# A minibinder on the helical face of a chemoreceptor zinc-binding domain

A methionine lay at the center of this site, its flexible, nonpolar side chain set in a helical surface bordered by histidines and charged residues. It belonged to the target, a chemoreceptor zinc-binding domain-containing protein from Rhodovulum sp. P5. All structures and binding outcomes here were computed predictions rather than laboratory measurements.

Target sequence: MIELIDVAVAGHMERHLLLQKAIERGRRGPEPENVADPKICRLGKWLYGSEIDEATRRSEAFTVVNRLHNNFHDCAGRIMDLARDFKPEQATALLHGEYKTHSDKLVRALLLWKQELLMAERKKRVA

Starting binder, 90 residues: STEEEVEEFFERFLRLFRRLRRASRRGRLSNEEIRERIKEFLRELAEAFGDDAPELVEEYEEESPDYPDDSDELLSLFIFIMYEIFQRLQ

Backbone model:
Amino acid sequence: MIELIDVAVAGHMERHLLLQKAIERGRRGPEPENVADPKICRLGKWLYGSEIDEATRRSEAFTVVNRLHNNFHDCAGRIMDLARDFKPEQATALLHGEYKTHSDKLVRALLLWKQELLMAERKKRVA
Amino acid sequence: STEEEVEEFFERFLRLFRRLRRASRRGRLSNEEIRERIKEFLRELAEAFGDDAPELVEEYEEESPDYPDDSDELLSLFIFIMYEIFQRLQ
């Protein structure tokens, strides 16, 4: 779980770079549905997969991360649509505005969840 | 352009991060070697982008006694620091 959080942050930086290139290249970028689909990335495959126990699925950390992750991908899809629709100025504004806000919230939520998991592991060892 | 330079630099960072993580898991690098690679990369970043990122790089270097002893935690710190710098350069 903690390992996946670090990989997810790296993957989200990669997503930002991909969107930047799509804005520069227009229709030569990746397909919009792949960017907007929250189930395809590693974090998304885990969030929507069957490996998560019920206690985790009901947790506040899961609920917050899942919502922010969905918002992040939706915004990424909107940026890709604008880039492919020959609207690079609108796509750039969205990338530096709303997208950046979603990315910051998601990364902070992942960090908080990671800290909760580390604290829970420490309590198990003491107990 | 500056935007292209940021993109190329962070593509290089992502490749480095994955290589360090793989090497650490295979026992090929000690925690001290990972620290040195991180410091070297942060210095390269400061030289490339100057005043845009100096506060975060300076804080990381000054907080050396607080470095995690665990390599996975050290790499985790690295990815979160680089994420913050990336956002500031946007």

The binder's first and third helices flanked that methionine, target Met13. Every swap was made in the binder, and each variant was compared with the parent, the best design up to that point.

## The aromatic center and the binder's tail

The first variant, p.Phe9Ser with p.Gln90Leu, ranked far lower and yielded no reliable pose. The binder's terminal Gln90 had hydrogen-bonded to target His16, which a leucine side chain cannot do. Phe9 had no lasting target contact but may have supported the binder's own fold.

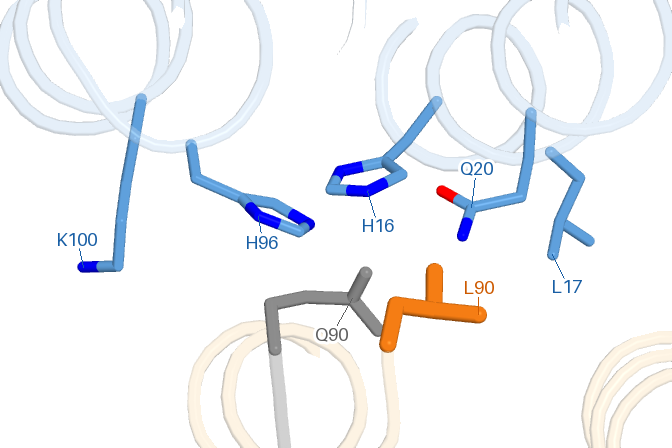
Position 90 in p.Gln90Leu, with the old side chain gray, the new one orange, and target His16, Leu17 and Gln20 among the blue residues. These views use one predicted model apiece and draw its polar contacts as dashes; a bond that most other predictions lack is treated as absent in the text.

Combining p.Ile79Val, p.Tyr83Thr and p.Gln90Leu left the ranking about level, so the parent stayed. Val79 no longer reached target Ala10, and Leu90 only grazed the surface. Tyr83 had spanned target Val9, Met13 and Val107 and hydrogen-bonded to Ser103 and Asp104, whereas Thr83 kept just Val9. New hydrogen bonds from binder Glu3 and Glu7 to target Gln20 may have compensated.

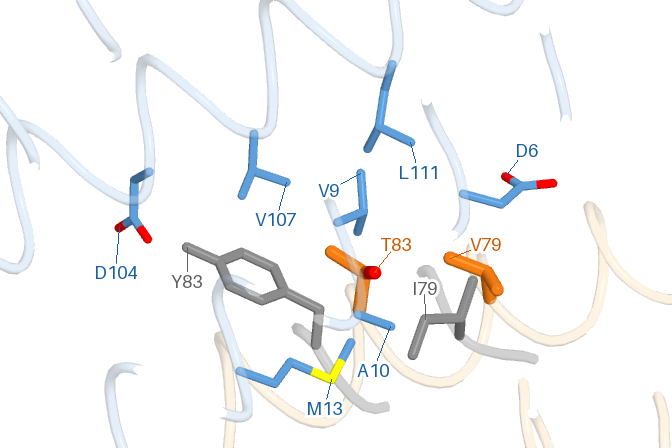
The swaps p.Tyr83Thr and p.Ile79Val near target Val9, Ala10, Met13 and Val107.

The calculation strongly disfavored p.Phe10His, p.Glu11Asp and p.Gln87Leu together, finding no dependable binding arrangement. Phe10 had covered target Met13 and Leu17, a greasy patch probably less suited to polar histidine. Glu11 had formed a salt bridge with target Lys21, and Gln87 had rested against target Lys100. Any of these swaps could have contributed.

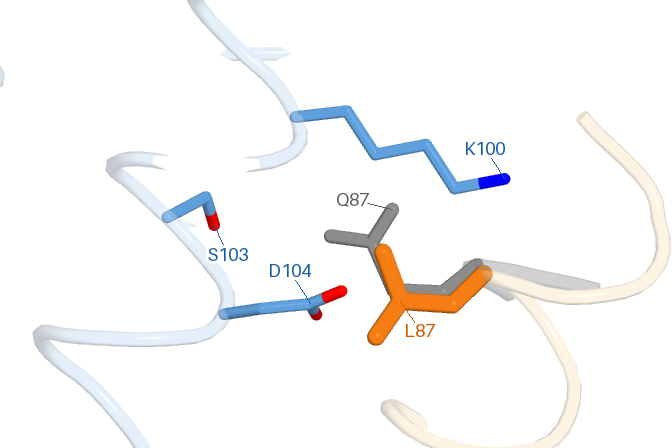
The swap p.Gln87Leu, overlaid on the parent's pose, beside target Lys100, Ser103 and Asp104.

With p.Tyr83Thr and p.Phe86Tyr, the binder was predicted to bind much more weakly. Thr83 touched only target Leu111. Tyr86 hydrogen-bonded to target His16 but gave up the phenylalanine's contacts with Met13 and Leu17. With both positions withdrawn from target Met13, the center was plausibly too poorly covered.

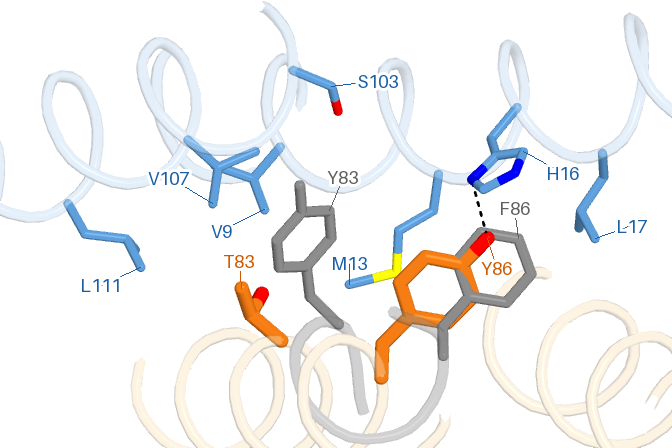
The swaps p.Tyr83Thr and p.Phe86Tyr near target Met13, His16, Leu17 and Leu111.

The pair p.Phe17Ala and p.Gln90His underperformed badly in silico. Phe17's large ring had covered the small target Ala10, and alanine made no lasting contact, probably leaving a gap. His90 still lay against target His16, though without the hydrogen bond.

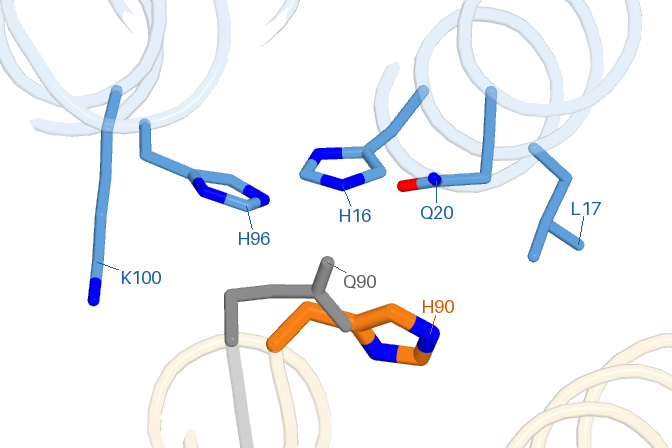
The swap p.Gln90His beside target His16, Leu17 and Gln20.

## Along the third helix

A variant carrying p.Asp72Met and p.Met82Gln ranked far lower, with no trustworthy pose. Asp72 had only brushed target Asp6, and Met82 target Met13, so the contacts explained little. A polar glutamine might have disturbed packing within the binder.

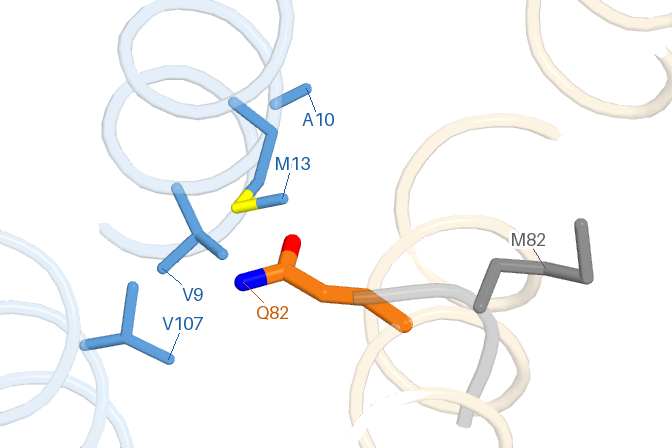
The swap p.Met82Gln near target Val9, Ala10, Met13 and Val107.

Together, p.Tyr83Glu and p.Phe86Ala were heavily disfavored by the calculation, and no clear pose emerged. Both rings had touched target Met13. Alanine offered little surface in return, while glutamate would have brought negative charge near target Val9, Val107 and the acidic Asp104, probably a poor environment for it.

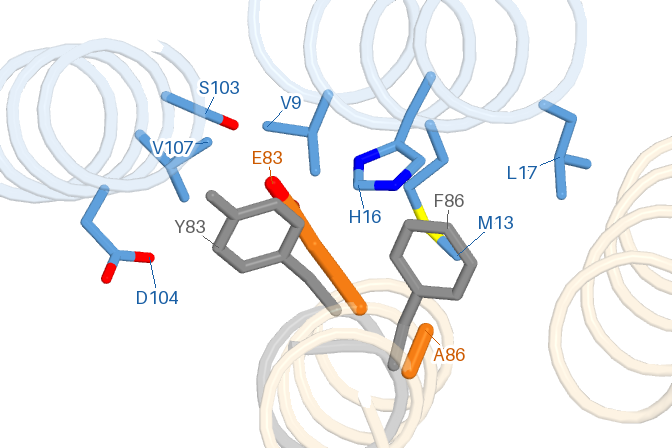
The swaps p.Tyr83Glu and p.Phe86Ala, overlaid on the parent's pose, near target Val9, Met13, His16 and Asp104.

The combination of p.Glu73Gln, p.Phe80Thr and p.Gln90Leu outperformed the parent in silico and replaced it. Phe80 had lain against target Val9, Val107 and Leu111; Thr80 instead hydrogen-bonded to target Lys114, and binder Ile79 now reached target Met13. A smaller residue may have let the helix settle differently. Position 73 stayed clear of the target and Leu90 merely skimmed it, but no swap was tested alone.

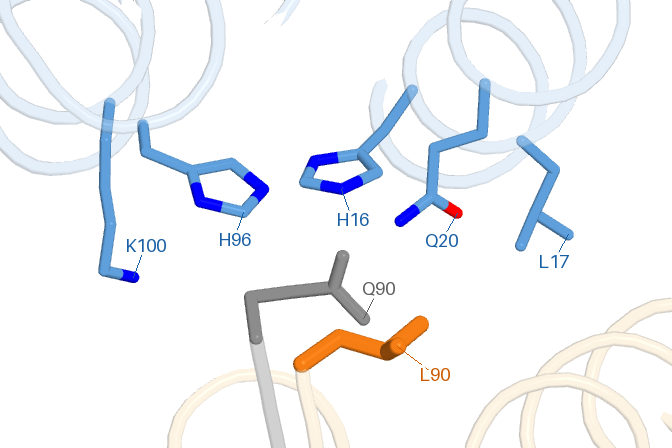
The swap p.Gln90Leu near target His16, Leu17 and Gln20.

Adding p.Glu7Lys, p.Phe17Val and p.Leu90Tyr gave a far lower rank and no credible pose. Lysine might have seemed attractive because Glu7 sat near the like-charged target Glu24, but Glu7 also lay against target Leu17 and Gln20. Valine shrank the cover over target Ala10, and tyrosine added bulk where Leu90 had hardly made contact. Their effects could not be separated.

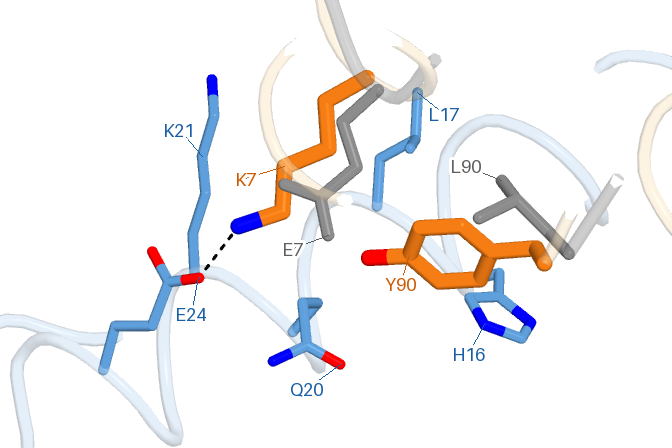
The swaps p.Glu7Lys and p.Leu90Tyr near target His16, Leu17, Gln20 and Glu24.

Predicted binding was much weaker with p.Phe86Leu and p.Gln87Glu, which produced no convincing pose. Phe86's ring had met target Met13 and His16. Gln87 had hydrogen-bonded to target Asp104, so replacing its amide with a carboxylate may have turned attraction into repulsion.

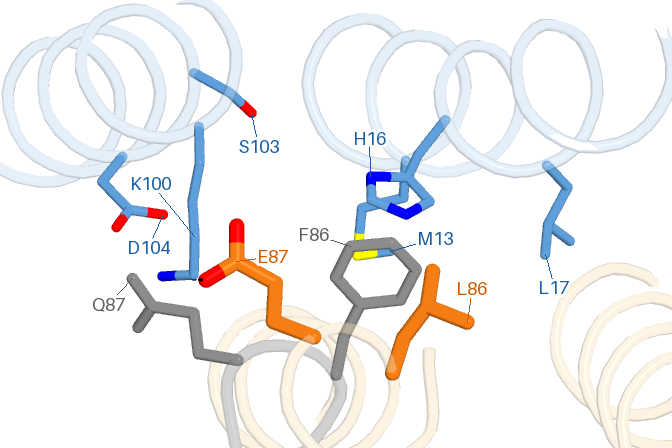
The swaps p.Gln87Glu and p.Phe86Leu near target Met13, His16, Lys100 and Asp104.

## The charged rim and the valine patch

The variant with p.Glu4Arg and p.Gln73Arg ranked higher and became the parent. Position 4 had no lasting target contact before or after. Unlike the glutamine, Arg73 reached the target, lying along Leu118 and forming a salt bridge with Glu121. Its long stem and charged tip suited that pairing, making it the likelier contributor.

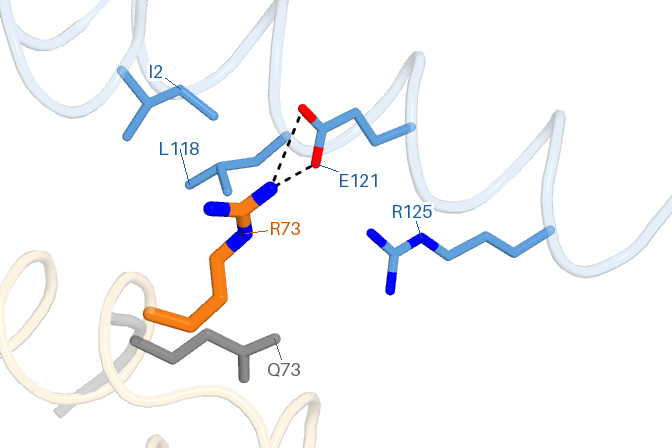
The swap p.Gln73Arg beside target Leu118, Glu121 and Arg125.

Next, p.Tyr83Thr with p.Gln87Ile was predicted to bind more tightly, and both swaps were kept. Thr83 gave up target Met13 and the hydrogen bond to Asp104 but retained Val9, Val107 and Leu111. Ile87 traded glutamine's hydrogen bond to target Asp104 for close contact with Asp104, Val107 and Arg108, plus a backbone hydrogen bond to Lys100. Binder Phe86 also gained target His12. Since Thr83 had appeared earlier without a gain, its value probably depended on its neighbors.

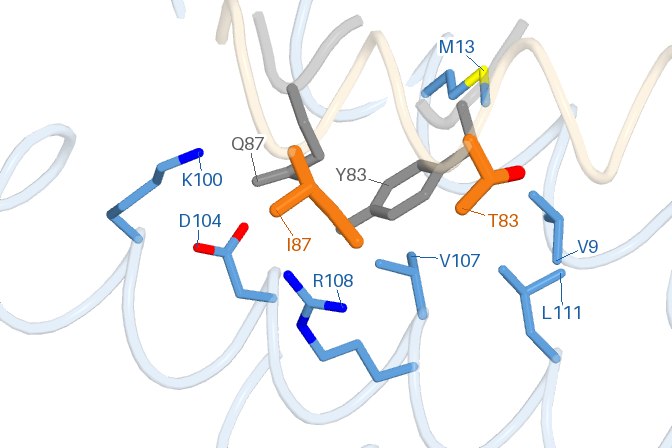
The swaps p.Tyr83Thr and p.Gln87Ile near target Val9, Asp104, Val107, Arg108 and Leu111.

## Across both contact helices

The calculation disfavored the trio p.Glu7Ser, p.Glu11Gln and p.Phe13Leu. Ser7 kept a hydrogen bond to target Gln20 but lost glutamate's packing against Leu17 and Gln20. Neutral Gln11 touched target Leu17 instead of forming the Lys21 salt bridge, and binder Leu13 no longer reached target Met13. These losses apparently outweighed removing a negative charge near target Glu24.

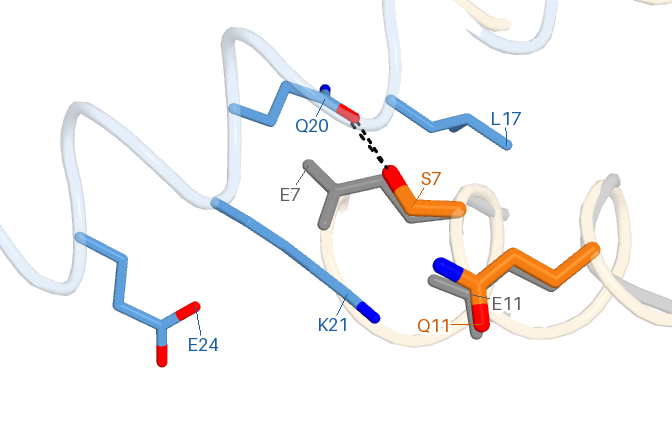
The swaps p.Glu7Ser and p.Glu11Gln beside target Leu17, Gln20, Lys21 and Glu24.

Pairing p.Phe86Tyr with p.Ile87Val made no appreciable difference to the ranking, and the parent was retained. Tyr86 kept the ring's contacts, reached target Val107, and hydrogen-bonded to target His12, His16 and Ser103. The shorter Val87 lost target Val107 and Arg108, so gains and losses may have cancelled.

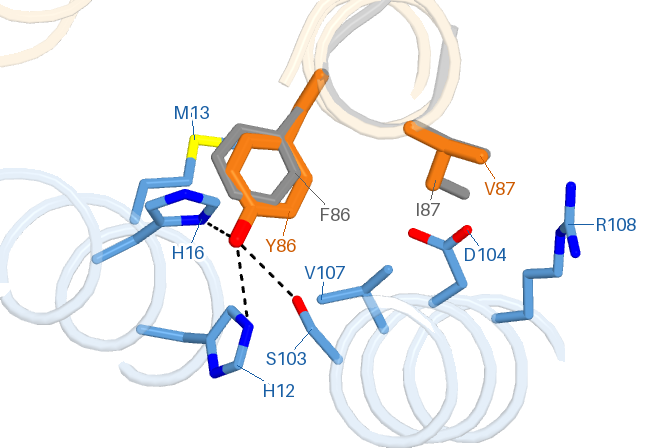
The swaps p.Phe86Tyr and p.Ile87Val near target His12, His16, Ser103, Val107 and Arg108.

The swaps p.Phe10Pro and p.Ile87Met ranked far below the parent. Met87 reproduced isoleucine's contacts, whereas Pro10 lost target Met13 and nearby binder Glu7 let go of target Leu17 and Gln20. Proline lacks the backbone NH used in helical hydrogen bonding, so a distorted first helix was the likelier cause.

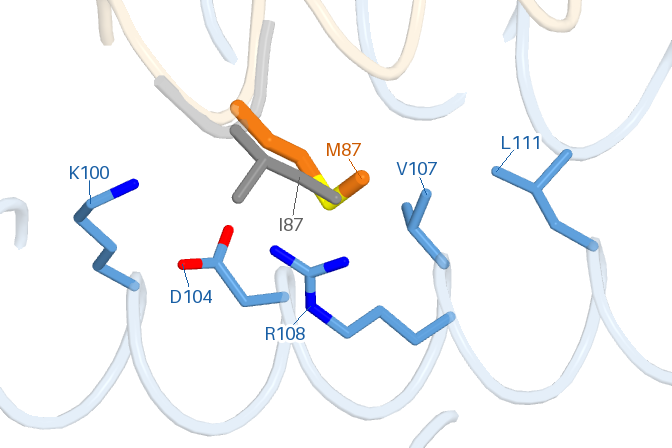
The swap p.Ile87Met near target Lys100, Asp104, Val107 and Arg108.

A variant with p.Thr2Arg, p.Glu47Ala and p.Ala53Val performed about like the parent in silico and was not adopted. None of these positions held a steady target contact before or after, consistent with the unchanged outcome.

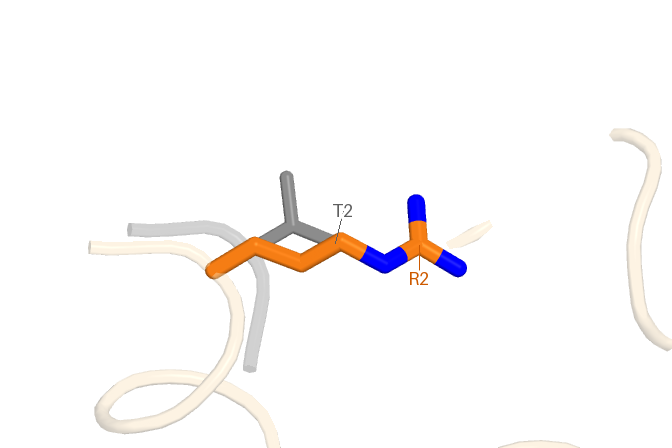
The swap p.Thr2Arg, with no target residue close enough to be drawn.

Introducing p.Thr83Tyr and p.Phe86Tyr led to much weaker predicted binding. Tyr83 lost target Val9 and made none of its former hydrogen bonds. Tyr86 hydrogen-bonded to target His16 but lost His12, while binder Ile87 lost target Lys100 and Asp104. Two bulky rings may have crowded this end of the helix.

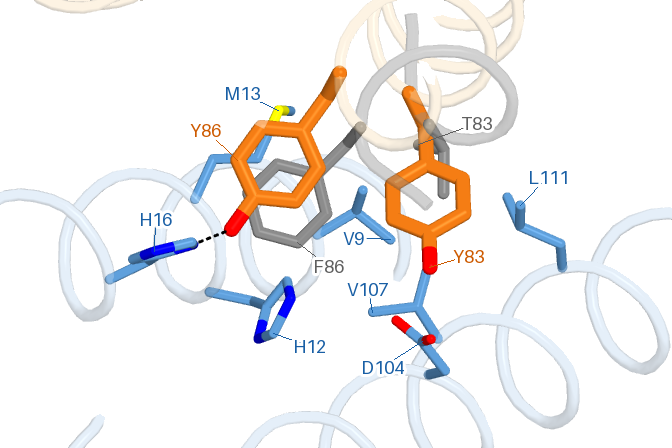
The swaps p.Thr83Tyr and p.Phe86Tyr near target Val9, His12, His16, Asp104 and Val107.

## What the target asked of a binder

The best design overall carried p.Glu4Arg, p.Glu73Arg, p.Phe80Thr, p.Tyr83Thr, p.Gln87Ile and p.Gln90Leu. It ranked far above the start, with a confidently predicted interface.

Final binder: STEREVEEFFERFLRLFRRLRRASRRGRLSNEEIRERIKEFLRELAEAFGDDAPELVEEYEEESPDYPDDSDRLLSLFITIMTEIFIRLL

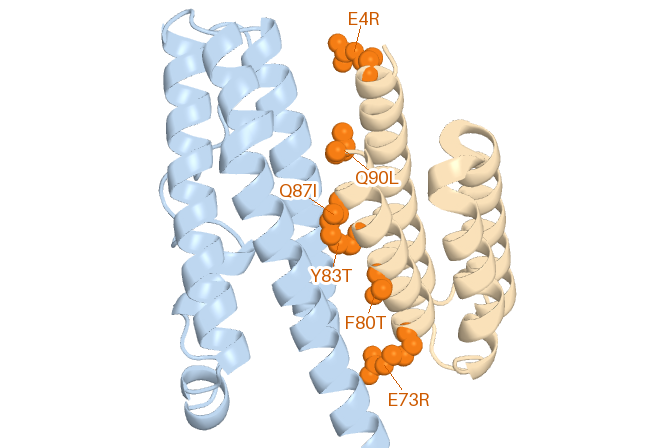
The final complex, with the target pale blue, the binder pale orange, and side chains that differ from the start as orange spheres.

The predictions favored nonpolar cover over target Ala10, Met13 and Leu17, supplied by binder Phe10, Phe13, Leu14 and Phe17. An aromatic ring at binder position 86 suited target His12, Met13 and His16, with tyrosine tolerated in only one of the combinations tried. Along the third helix, the preferred set was compact Thr80 bonding to target Lys114, Thr83 against target Val9, Val107 and Leu111, and hydrophobic Ile87 reaching target Val107 and Arg108.

Around the rim, the favored design matched charges: binder Glu11 with target Lys21, Arg18 with target Glu14, Arg21 and Arg25 with target Glu3, and Arg73 with target Glu121.

Because swaps always came in groups, the cautions also apply to combinations. The predictions disfavored variants that shrank the central phenylalanines, put proline in the first helix, placed glutamate near target Asp104, or restored tyrosine at 83 alongside another at 86.